A phenylalanine in a loop of (S)-hydroxynitrile lyase, an enzyme from flowering plants, is the landmark of this binding site. All three CDRs of the starting nanobody, a 119-residue VHH, converge on it. The structures and binding effects described here all come from prediction, and none has been measured.

Target sequence: MCSRSPNPEAQKKHFVLVHGAGHGAWCWYKLSALLTSAGHNVTALDLAASGDNPKQINQVHCFADYVEPLIEFMESLPPDERVILVGHSMGGAGISIAMERFPEKISAAVFATALMPGPAISYLTIFEEVSSRLEFMDSQYRFDKGLNNPPTSAIFGPQRMTSVFYQLSPPEDLALALSSLRFFPLFDEEIKLTKEKYGSVPRVYIVCDQDLTIGEDVQRWMIKENPPHEVKMINGSDHMLMFSKPQEFFSTLQEISDQYS

Starting nanobody: QVQLVESGGGLVQAGGSLRLSCAASGITFSIQAMGWYRQAPGKERELVAGIETYDGTPYYADSVKGRFTISRDNAKNTVYLQMNSLKPEDTAVYYCAARVIIRGLERYWGQGTQVTVSS

Co-folded model of the target and the binder:
């Protein structure tokens, strides 16, 4: 009879992983395996029109539509359960909405090189700052409201994915991404976040120093304007830290889960 | 830069048909959508039909639905407007337009081609 190794279930947590623009639950496969092997519960969500979610992008008109899977999941949690909510990139906007709606169900919110809006700095201000610095390259827009109106959604092109998202990531993970990307919505909508609800949730920002999509200077700017409880750094990571630095990301999340319960 | 060259306009009797063509050249890989606008004398330029580069999704003004068909040759960056059952109120200068990303999303226009529908 083998004895159990030291019991990781004494430290068992529930991680909820929220992807960024164009991505889906599939992008978490390495991190999910690491967290599960360490004894944690892991939920990797597909937002609307993302990954395997059955909605089409033309059915997603506002943040409420987009984040509906996350909101439904948070509503379904038992009353005493708290989760560690992790948002990557645009997923930072999604988890911010959840923090405002369900602050009591979140033990910590982790912004992994993510958009981090707050009561003093709006989503649209951050989105514009990031967008003004990007080369669009071979990406494509859709115009569901007609050609006279602003575009309603976008999809990243292979050159943009290769050169500014995945430049330090394994080529097999880029290949997965290129086969799995979907359109993501472009909203002209603000997110209302309050000090009382959003601000009551412990926040940790993970800085990625080689991110060519959200540069470290922009990450630090968001941190300055909307200070989190803690700042962690992963050196040598591109925008896709779950692929370029999966072990370091895992170790960082374990540290965070030990600190916030 | 993107250049748009229209052709196919002319004079036609009511009930007749015309086919407009617009060939795009230059930095064509950055074209997001192409389409046709028209401007009658004394009126504002209005969208007639458009087509997205990504999947060829067409759009039509209500006044032309069922009569006009937009299509695209993906290899040539050329769009066509088949105009059937033409009416005198379709008389206008027809402009090809493209939505193009250079540094931001910009709109480019052709020189225009006259379509005149006589009663």
């Amino acid at each position: 009879m083998c004895s159990r190794s030291p019991n990781p279930e004494a430290q068992k947590k529930h991680f909820v992983l929220v992807h960024g623009a164009g991505h889906g639950a599939w992008c978490w496969y390495k991190l999910s395996a690491l967290l599960t092997s360490a004894g944690h519960n892991v939920t990797a969500l597909d937002l609307a029109a993302s990954g395997d979610n059955p909605k089409q992008i033309n059915q997603v008109h506002c943040f409420a539509d987009y984040v509906e899977p996350l909101i439904e999941f948070m509503e379904s949690l038992p009353p005493d359960e708290r989760v560690i909510l992790v948002g990557h990139s645009m997923g930072g906007a999604g988890i911010s909405i959840a923090m405002e709606r369900f602050p009591e169900k979140i033990s910590a919110a982790v912004f992994a090189t993510a958009l981090m809006p707050g009561p003093a700095i709006s989503y649209l201000t951050i989105f514009e700052e990031v967008s003004s610095r990007l080369e669009f390259m071979d990406s494509q827009y859709r115009f569901d409201k007609g050609l006279n109106n602003p575009p309603t959604s976008a999809i990243f092109g292979p050159q943009r994915m290769t050169s500014v998202f995945y430049q330090l990531s394994p080529p097999e993970d880029l290949a997965l991404a290129l086969s799995s990307l979907r359109f993501f919505p472009l909203f002209d909508e603000e997110i209302k976040l309050t000090k009382e609800k959003y601000g009551s949730v412990p926040r940790v920002y993970i800085v990625c120093d080689q991110d060519l999509t959200i540069g470290e200077d922009v990450q630090r700017w968001m941190i300055k304007e909307n200070p989190p409880h803690e700042v962690k750094m992963i050196n040598g990571s591109d925008h896709m830290l779950m692929f370029s630095k999966p072990q370091e990301f895992f170790s960082t999340l374990q540290e965070i889960s030990d600190q916030y319960s | 830069q993107v250049q748009l060259v229209e052709s196919g306009g002319g004079l036609v009797q009511a009930g007749g048909s015309l086919r407009l063509s617009c060939a795009a050249s230059g930095i064509t890989f950055s074209i997001q959508a192409m389409g046709w606008y028209r401007q009658a004398p004394g009126k504002e330029r209005e969208l007639v039909a458009g087509i997205e580069t990504y999947d060829g999704t067409p759009y039509y003004a209500d006044s032309v639905k069922g009569r006009f068909t937009i299509s695209r040759d993906n290899a040539k960056n050329t769009v066509y407007l088949q105009m059937n059952s033409l009416k005198p109120e379709d008389t206008a200068v027809y402009y090809c337009a493209a939505r193009v990303i250079i540094r931001g999303l910009e709109r480019y226009w052709g020189q225009g081609t006259q379509v005149t529908v006589s009663s």

Residues are numbered sequentially along each chain, not by an antibody scheme. The phenylalanine is target F143, just past a strand formed by Q140, Y141 and R142. In CDR1, binder Q32 lies along that strand and hydrogen-bonds to the Y141 backbone, while A33 rests against target F143 and L147. In CDR2, E52 and D55 form salt bridges with target R142, and Y54 leans on Q140 and F183. CDR3 sets I101 against target F136 and Y141, and L105 against Y141, F143 and P151, while its R99 and R107 hydrogen-bond to the L147 backbone. Each mutant is made from the running best and compared with it.

With T57->W, predicted affinity falls. Binder T57, in CDR2, only grazes target R142, and the tryptophan mutant cannot be placed on the target with confidence. An indole can stack on an arginine, but here its bulk may crowd the salt bridges around R142. The starting design remains the running best.

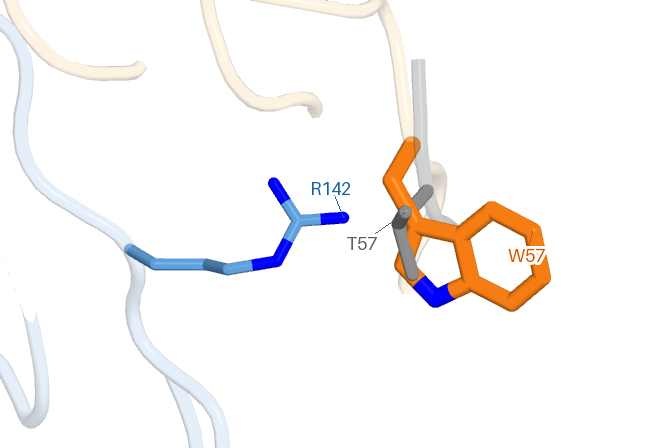
T57->W beside target R142, with the old side chain in gray, the new one in orange and the target in blue. Each close-up shows one of several predicted models, with close polar atoms joined by dashes; a bond that most other predictions lack is treated as absent in the text.

M34->V ranks higher and becomes the running best. Both residues at this CDR1 position make only marginal contact with target L147. Elsewhere, binder Y37 loses its packing against target N148, and Y59 its packing against G146, so the contacts do not explain the gain. Position 34 usually points into a nanobody's core, where a compact, branched side chain might better support the loop.

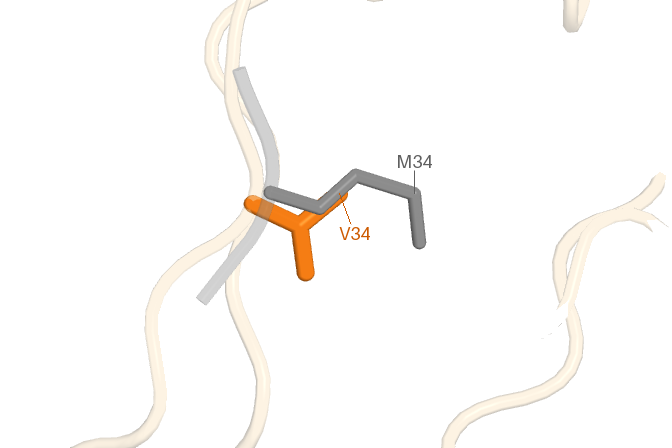
M34->V, with no target residue near enough to draw.

The replacement I51->V leaves predicted affinity about the same. Either side chain at this CDR2 position just brushes target L147, so removing a methyl group changes little directly. Hydrogen bonds from binder Y59 to the target F143 backbone and from binder R107 to target N148 disappear without evident cost. The running best keeps I51.

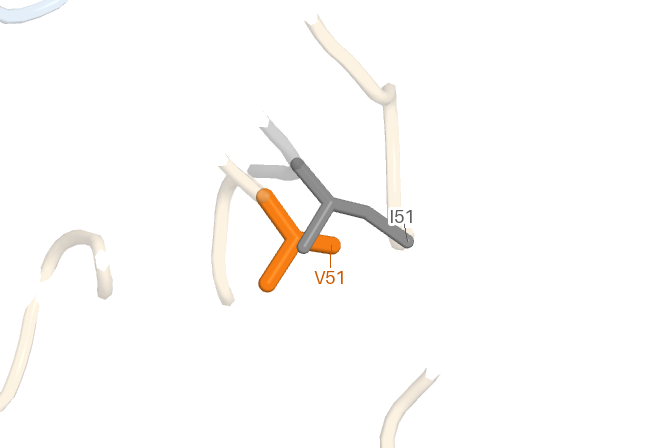
I51->V, with no target residue in close range.

Predicted affinity decreases sharply with G50->M. Binder G50 sits at the start of CDR2, in slight contact with target L147, and the methionine mutant has no reliable bound arrangement. Although methionine is normally a good partner for leucine, the absence of a side chain may be what gives L147 room. Glycine stays.

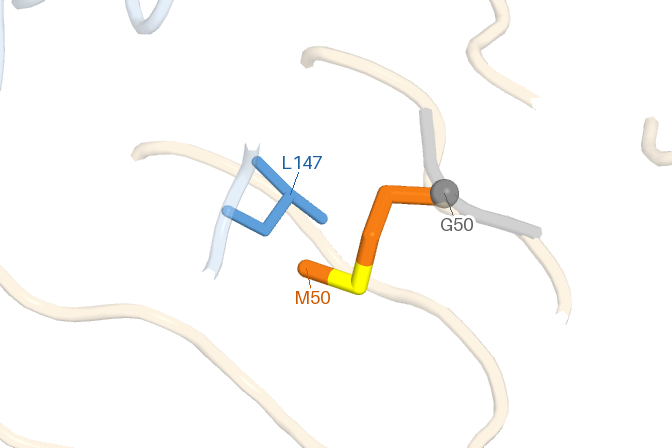
G50->M laid onto the earlier design's pose, next to target L147.

The mutant Q32->R + T53->Y ranks far lower and is dropped. Binder Q32 had fitted against target Q140, Y141 and F143 while bonding to the Y141 backbone, and T53 had only skimmed Q140. The new complex is too uncertain to read. Both replacements add bulk along the target strand, and one brings positive charge toward R142, but their effects cannot be separated.

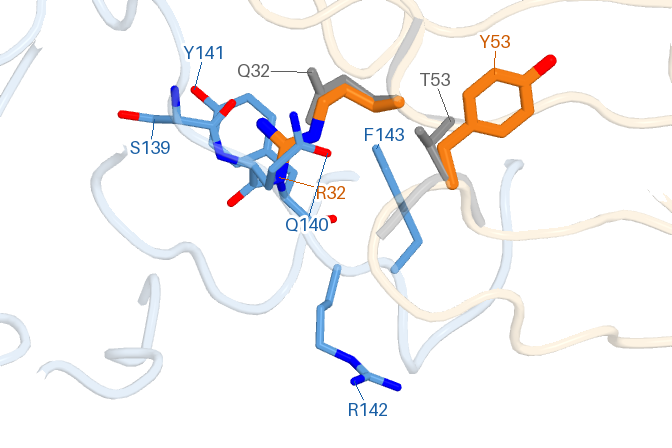
Q32->R + T53->Y laid onto the earlier design's pose, along target S139 to F143.

For E52->D + Y54->V, predicted affinity falls steeply. Binder E52 had paired with target R142 and bonded to the F143 backbone, despite the like charge of D144 nearby, while Y54 covered Q140 and F183. No trustworthy binding mode emerges for the mutant. Aspartate keeps the charge with less reach, and valine lacks the broad ring, so either could be responsible. Neither is kept.

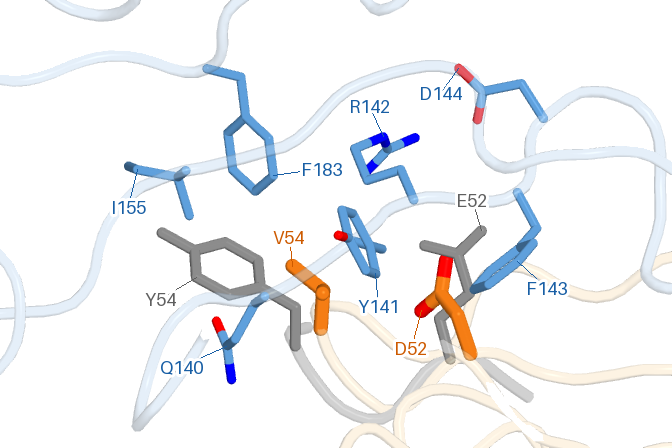
E52->D + Y54->V among target Q140 to D144, I155 and F183.

Y54->R + D55->E lowers predicted affinity. Binder R54 still lies against target Q140 but gives up the tyrosine's contact with F183. E55 merely grazes R142 and F183, without the salt bridge that D55 made, and the Y59 bond to the target F143 backbone and the R107 bond to N148 also go. The longer acid may overshoot its partner, or the new arginine may repel R142. The running best is unchanged.

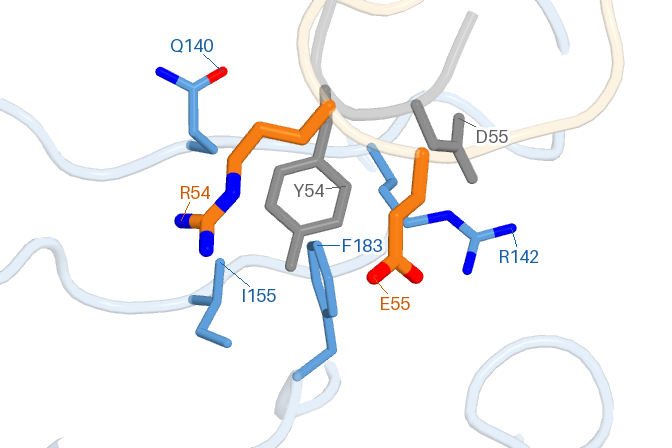
Y54->R + D55->E near target Q140, R142, I155 and F183.

Combining G50->Q + Y54->D produces a mutant that ranks much lower and is discarded. Its placement on the target is uncertain. Glutamine adds a side chain beside target L147, and aspartate removes the ring that met Q140 and F183. Crowding at binder position 50 would match the methionine result, though this pair cannot establish it.

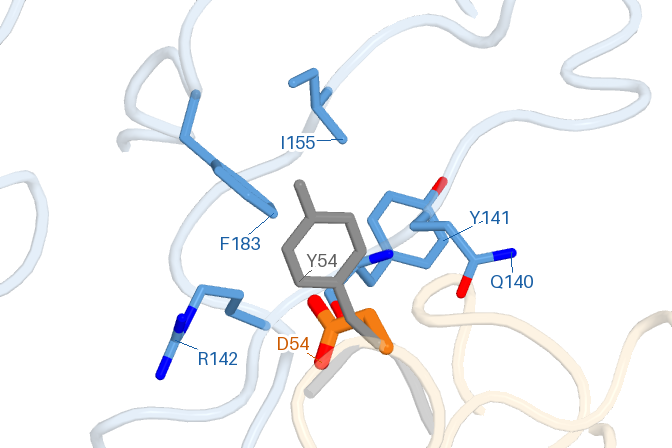
The Y54->D half of the pair laid onto the earlier design's pose, near target Q140, Y141, R142, I155 and F183.

Predicted affinity decreases with V34->D. Contact with target L147 stays marginal. Binder F29 gains packing against target M137, and E52 against F143, while F143 loses its packing with binder R99 and its backbone bond to Y59. A charge at a normally buried position plausibly unsettles the surrounding loops, so valine is retained.

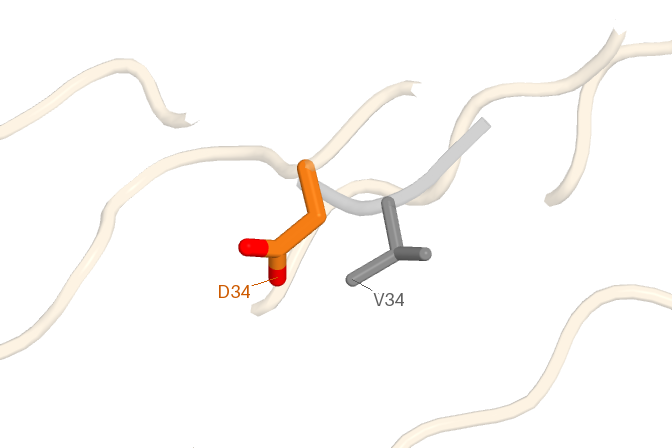
V34->D, with no target residue close enough to show.

G50->R ranks far below the running best and is set aside. The glycine's light touch on target L147 gives way to a complex that cannot be modelled dependably. Hydrophobic, polar and charged side chains at binder position 50 have now all appeared in much weaker predictions, which suggests that the obstacle is space.

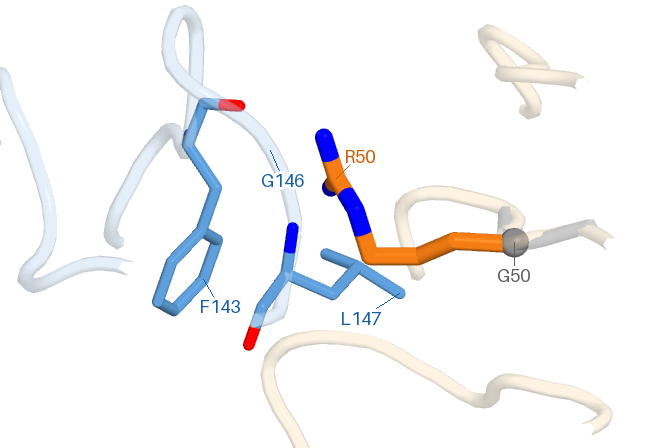
G50->R laid onto the earlier design's pose, beside target F143, G146 and L147.

With I101->A, predicted affinity rises greatly. In the running best, this CDR3 isoleucine rests on target Y141 alone, whereas the smaller alanine reaches both F136 and Y141. Next door, binder I102 gains a backbone-to-backbone hydrogen bond with F136. In CDR2, E52 now presses against target F143, and Y54 against R142. Trimming the side chain apparently lets the nanobody settle closer, and this mutant becomes the running best.

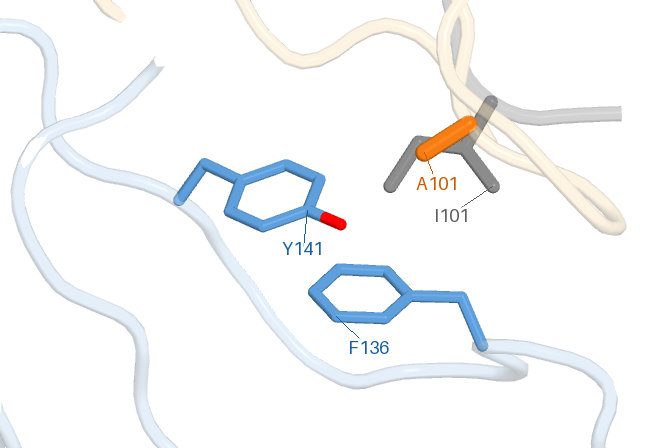
I101->A against target F136 and Y141.

A101->M ranks lower. Methionine still contacts target F136 and Y141, but the backbone bond between binder I102 and F136 is lost, as is the packing of Y54 against R142. Together with the isoleucine result, this suggests that a large side chain here holds the two backbones apart. Alanine is carried forward.

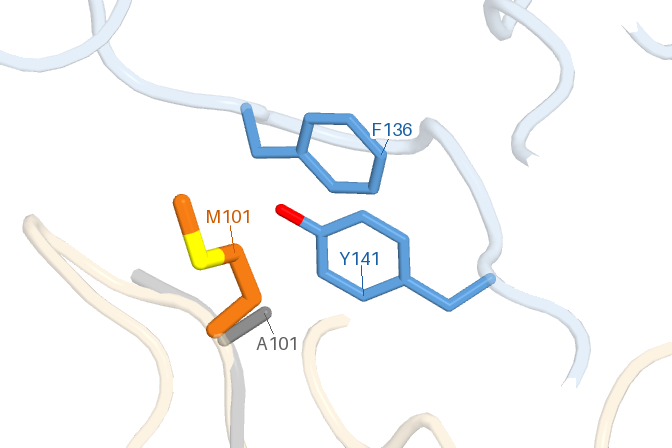
A101->M against target F136 and Y141.

The replacement R103->I decreases predicted affinity. Binder R103, in CDR3, only skims target S132 and L134, while isoleucine sits more snugly against S132, L134 and E135. More contact therefore need not mean a better design. Arginine may suit this largely polar edge, near the acidic E135, better than a hydrocarbon does, and it stays.

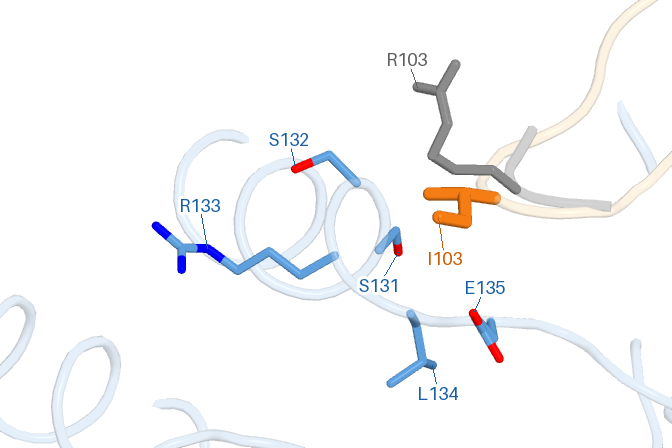
R103->I beside target S131 to E135.

Predicted affinity falls a long way with Y54->L + R107->L. Binder L54 keeps contact with target Q140 and F183 but loses the tyrosine's contact with R142. L107 cannot reproduce the arginine's hydrogen bond to the target L147 backbone and finds no lasting partner. Either loss could matter, and both replacements are rejected.

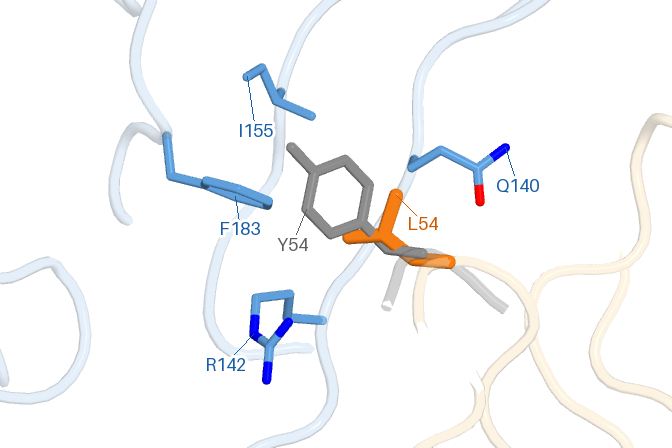
The Y54->L half of the pair near target Q140, R142, I155 and F183.

Q32->T + V34->W ranks much lower. Binder T32 preserves the bond to the target Y141 backbone and the packing against Y141 and F143, but misses F136, which Q32 reaches in the running best. W34 remains on the fringe of L147. Binder T53 gains a hydrogen bond to target Q140, yet A33 loses its packing with L147, Y54 with R142, and A101 with F136. A shorter residue at 32, an oversized one at 34, or both may loosen the fit. The running best stands.

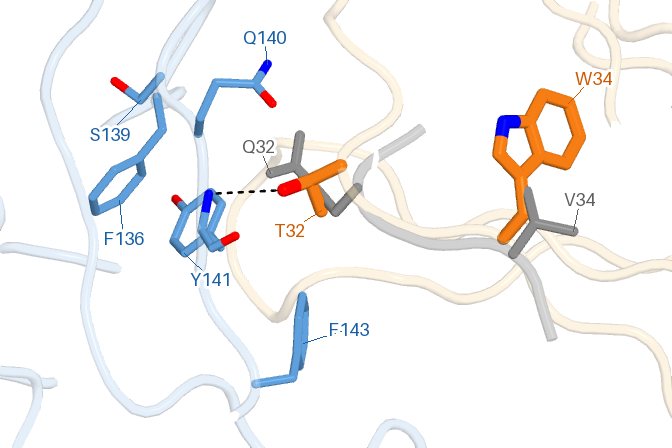
Q32->T + V34->W near target F136, S139, Q140, Y141 and F143.

For R99->L + I102->V, predicted affinity increases, and both replacements are kept. Binder R99 had lain against target F143 and hydrogen-bonded to the backbones of L147 and N149. Leucine gives up those bonds and nestles against both F143 and L147, while V102 preserves the backbone bond to target F136. A better hydrophobic match at 99 is a plausible explanation, although neither replacement is tested alone.

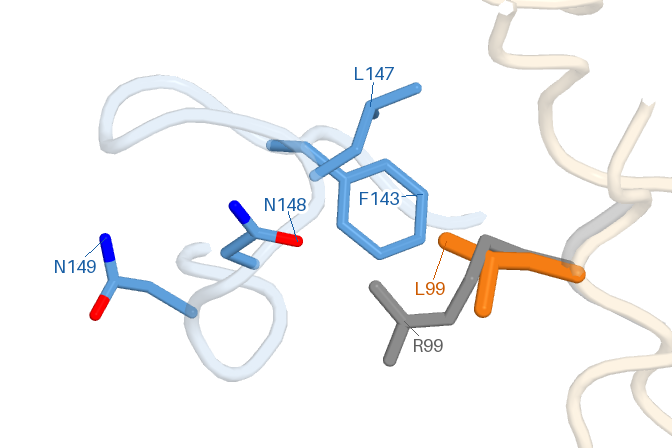
The R99->L half of the pair beside target F143, L147, N148 and N149.

This last mutant is the best design overall. It carries M34->V + R99->L + I101->A + I102->V, ranks far higher than the start and has a confidently predicted interface.

Final nanobody: QVQLVESGGGLVQAGGSLRLSCAASGITFSIQAVGWYRQAPGKERELVAGIETYDGTPYYADSVKGRFTISRDNAKNTVYLQMNSLKPEDTAVYYCAALVAVRGLERYWGQGTQVTVSS

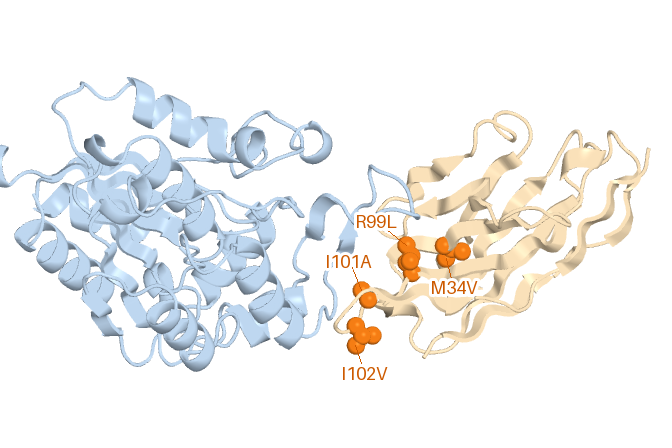
The final complex, with the target in pale blue, the binder in pale orange and the changed side chains as orange spheres.

Against this target, the predictions favor a close, largely nonpolar fit over F136, Y141, F143 and L147. Binder A33, L99 and L105 cover F143 and its neighbors, and Q32 adds a bond to the Y141 backbone. The clearest preferences are for small residues: glycine at 50, beside target L147, and alanine at 101, which appears to let the backbone of residue 102 bond to target F136. Behind the interface, position 34 does best with a compact hydrophobic valine.

Around that center, the favored designs keep polar partners. Binder E52 and D55 form salt bridges with target R142, T57 hydrogen-bonds to it, and the Y54 ring spans Q140, R142 and F183. At the edges, binder R103 bonds to the target R133 backbone and lies against E135, while R107 bonds to the L147 backbone. The support for residues 32, 52, 54, 55 and 107 is less direct, because they change only in pairs. The predictions argue against bulk at 50, 57 or 101, an acid at 34, and isoleucine in place of the arginine at 103.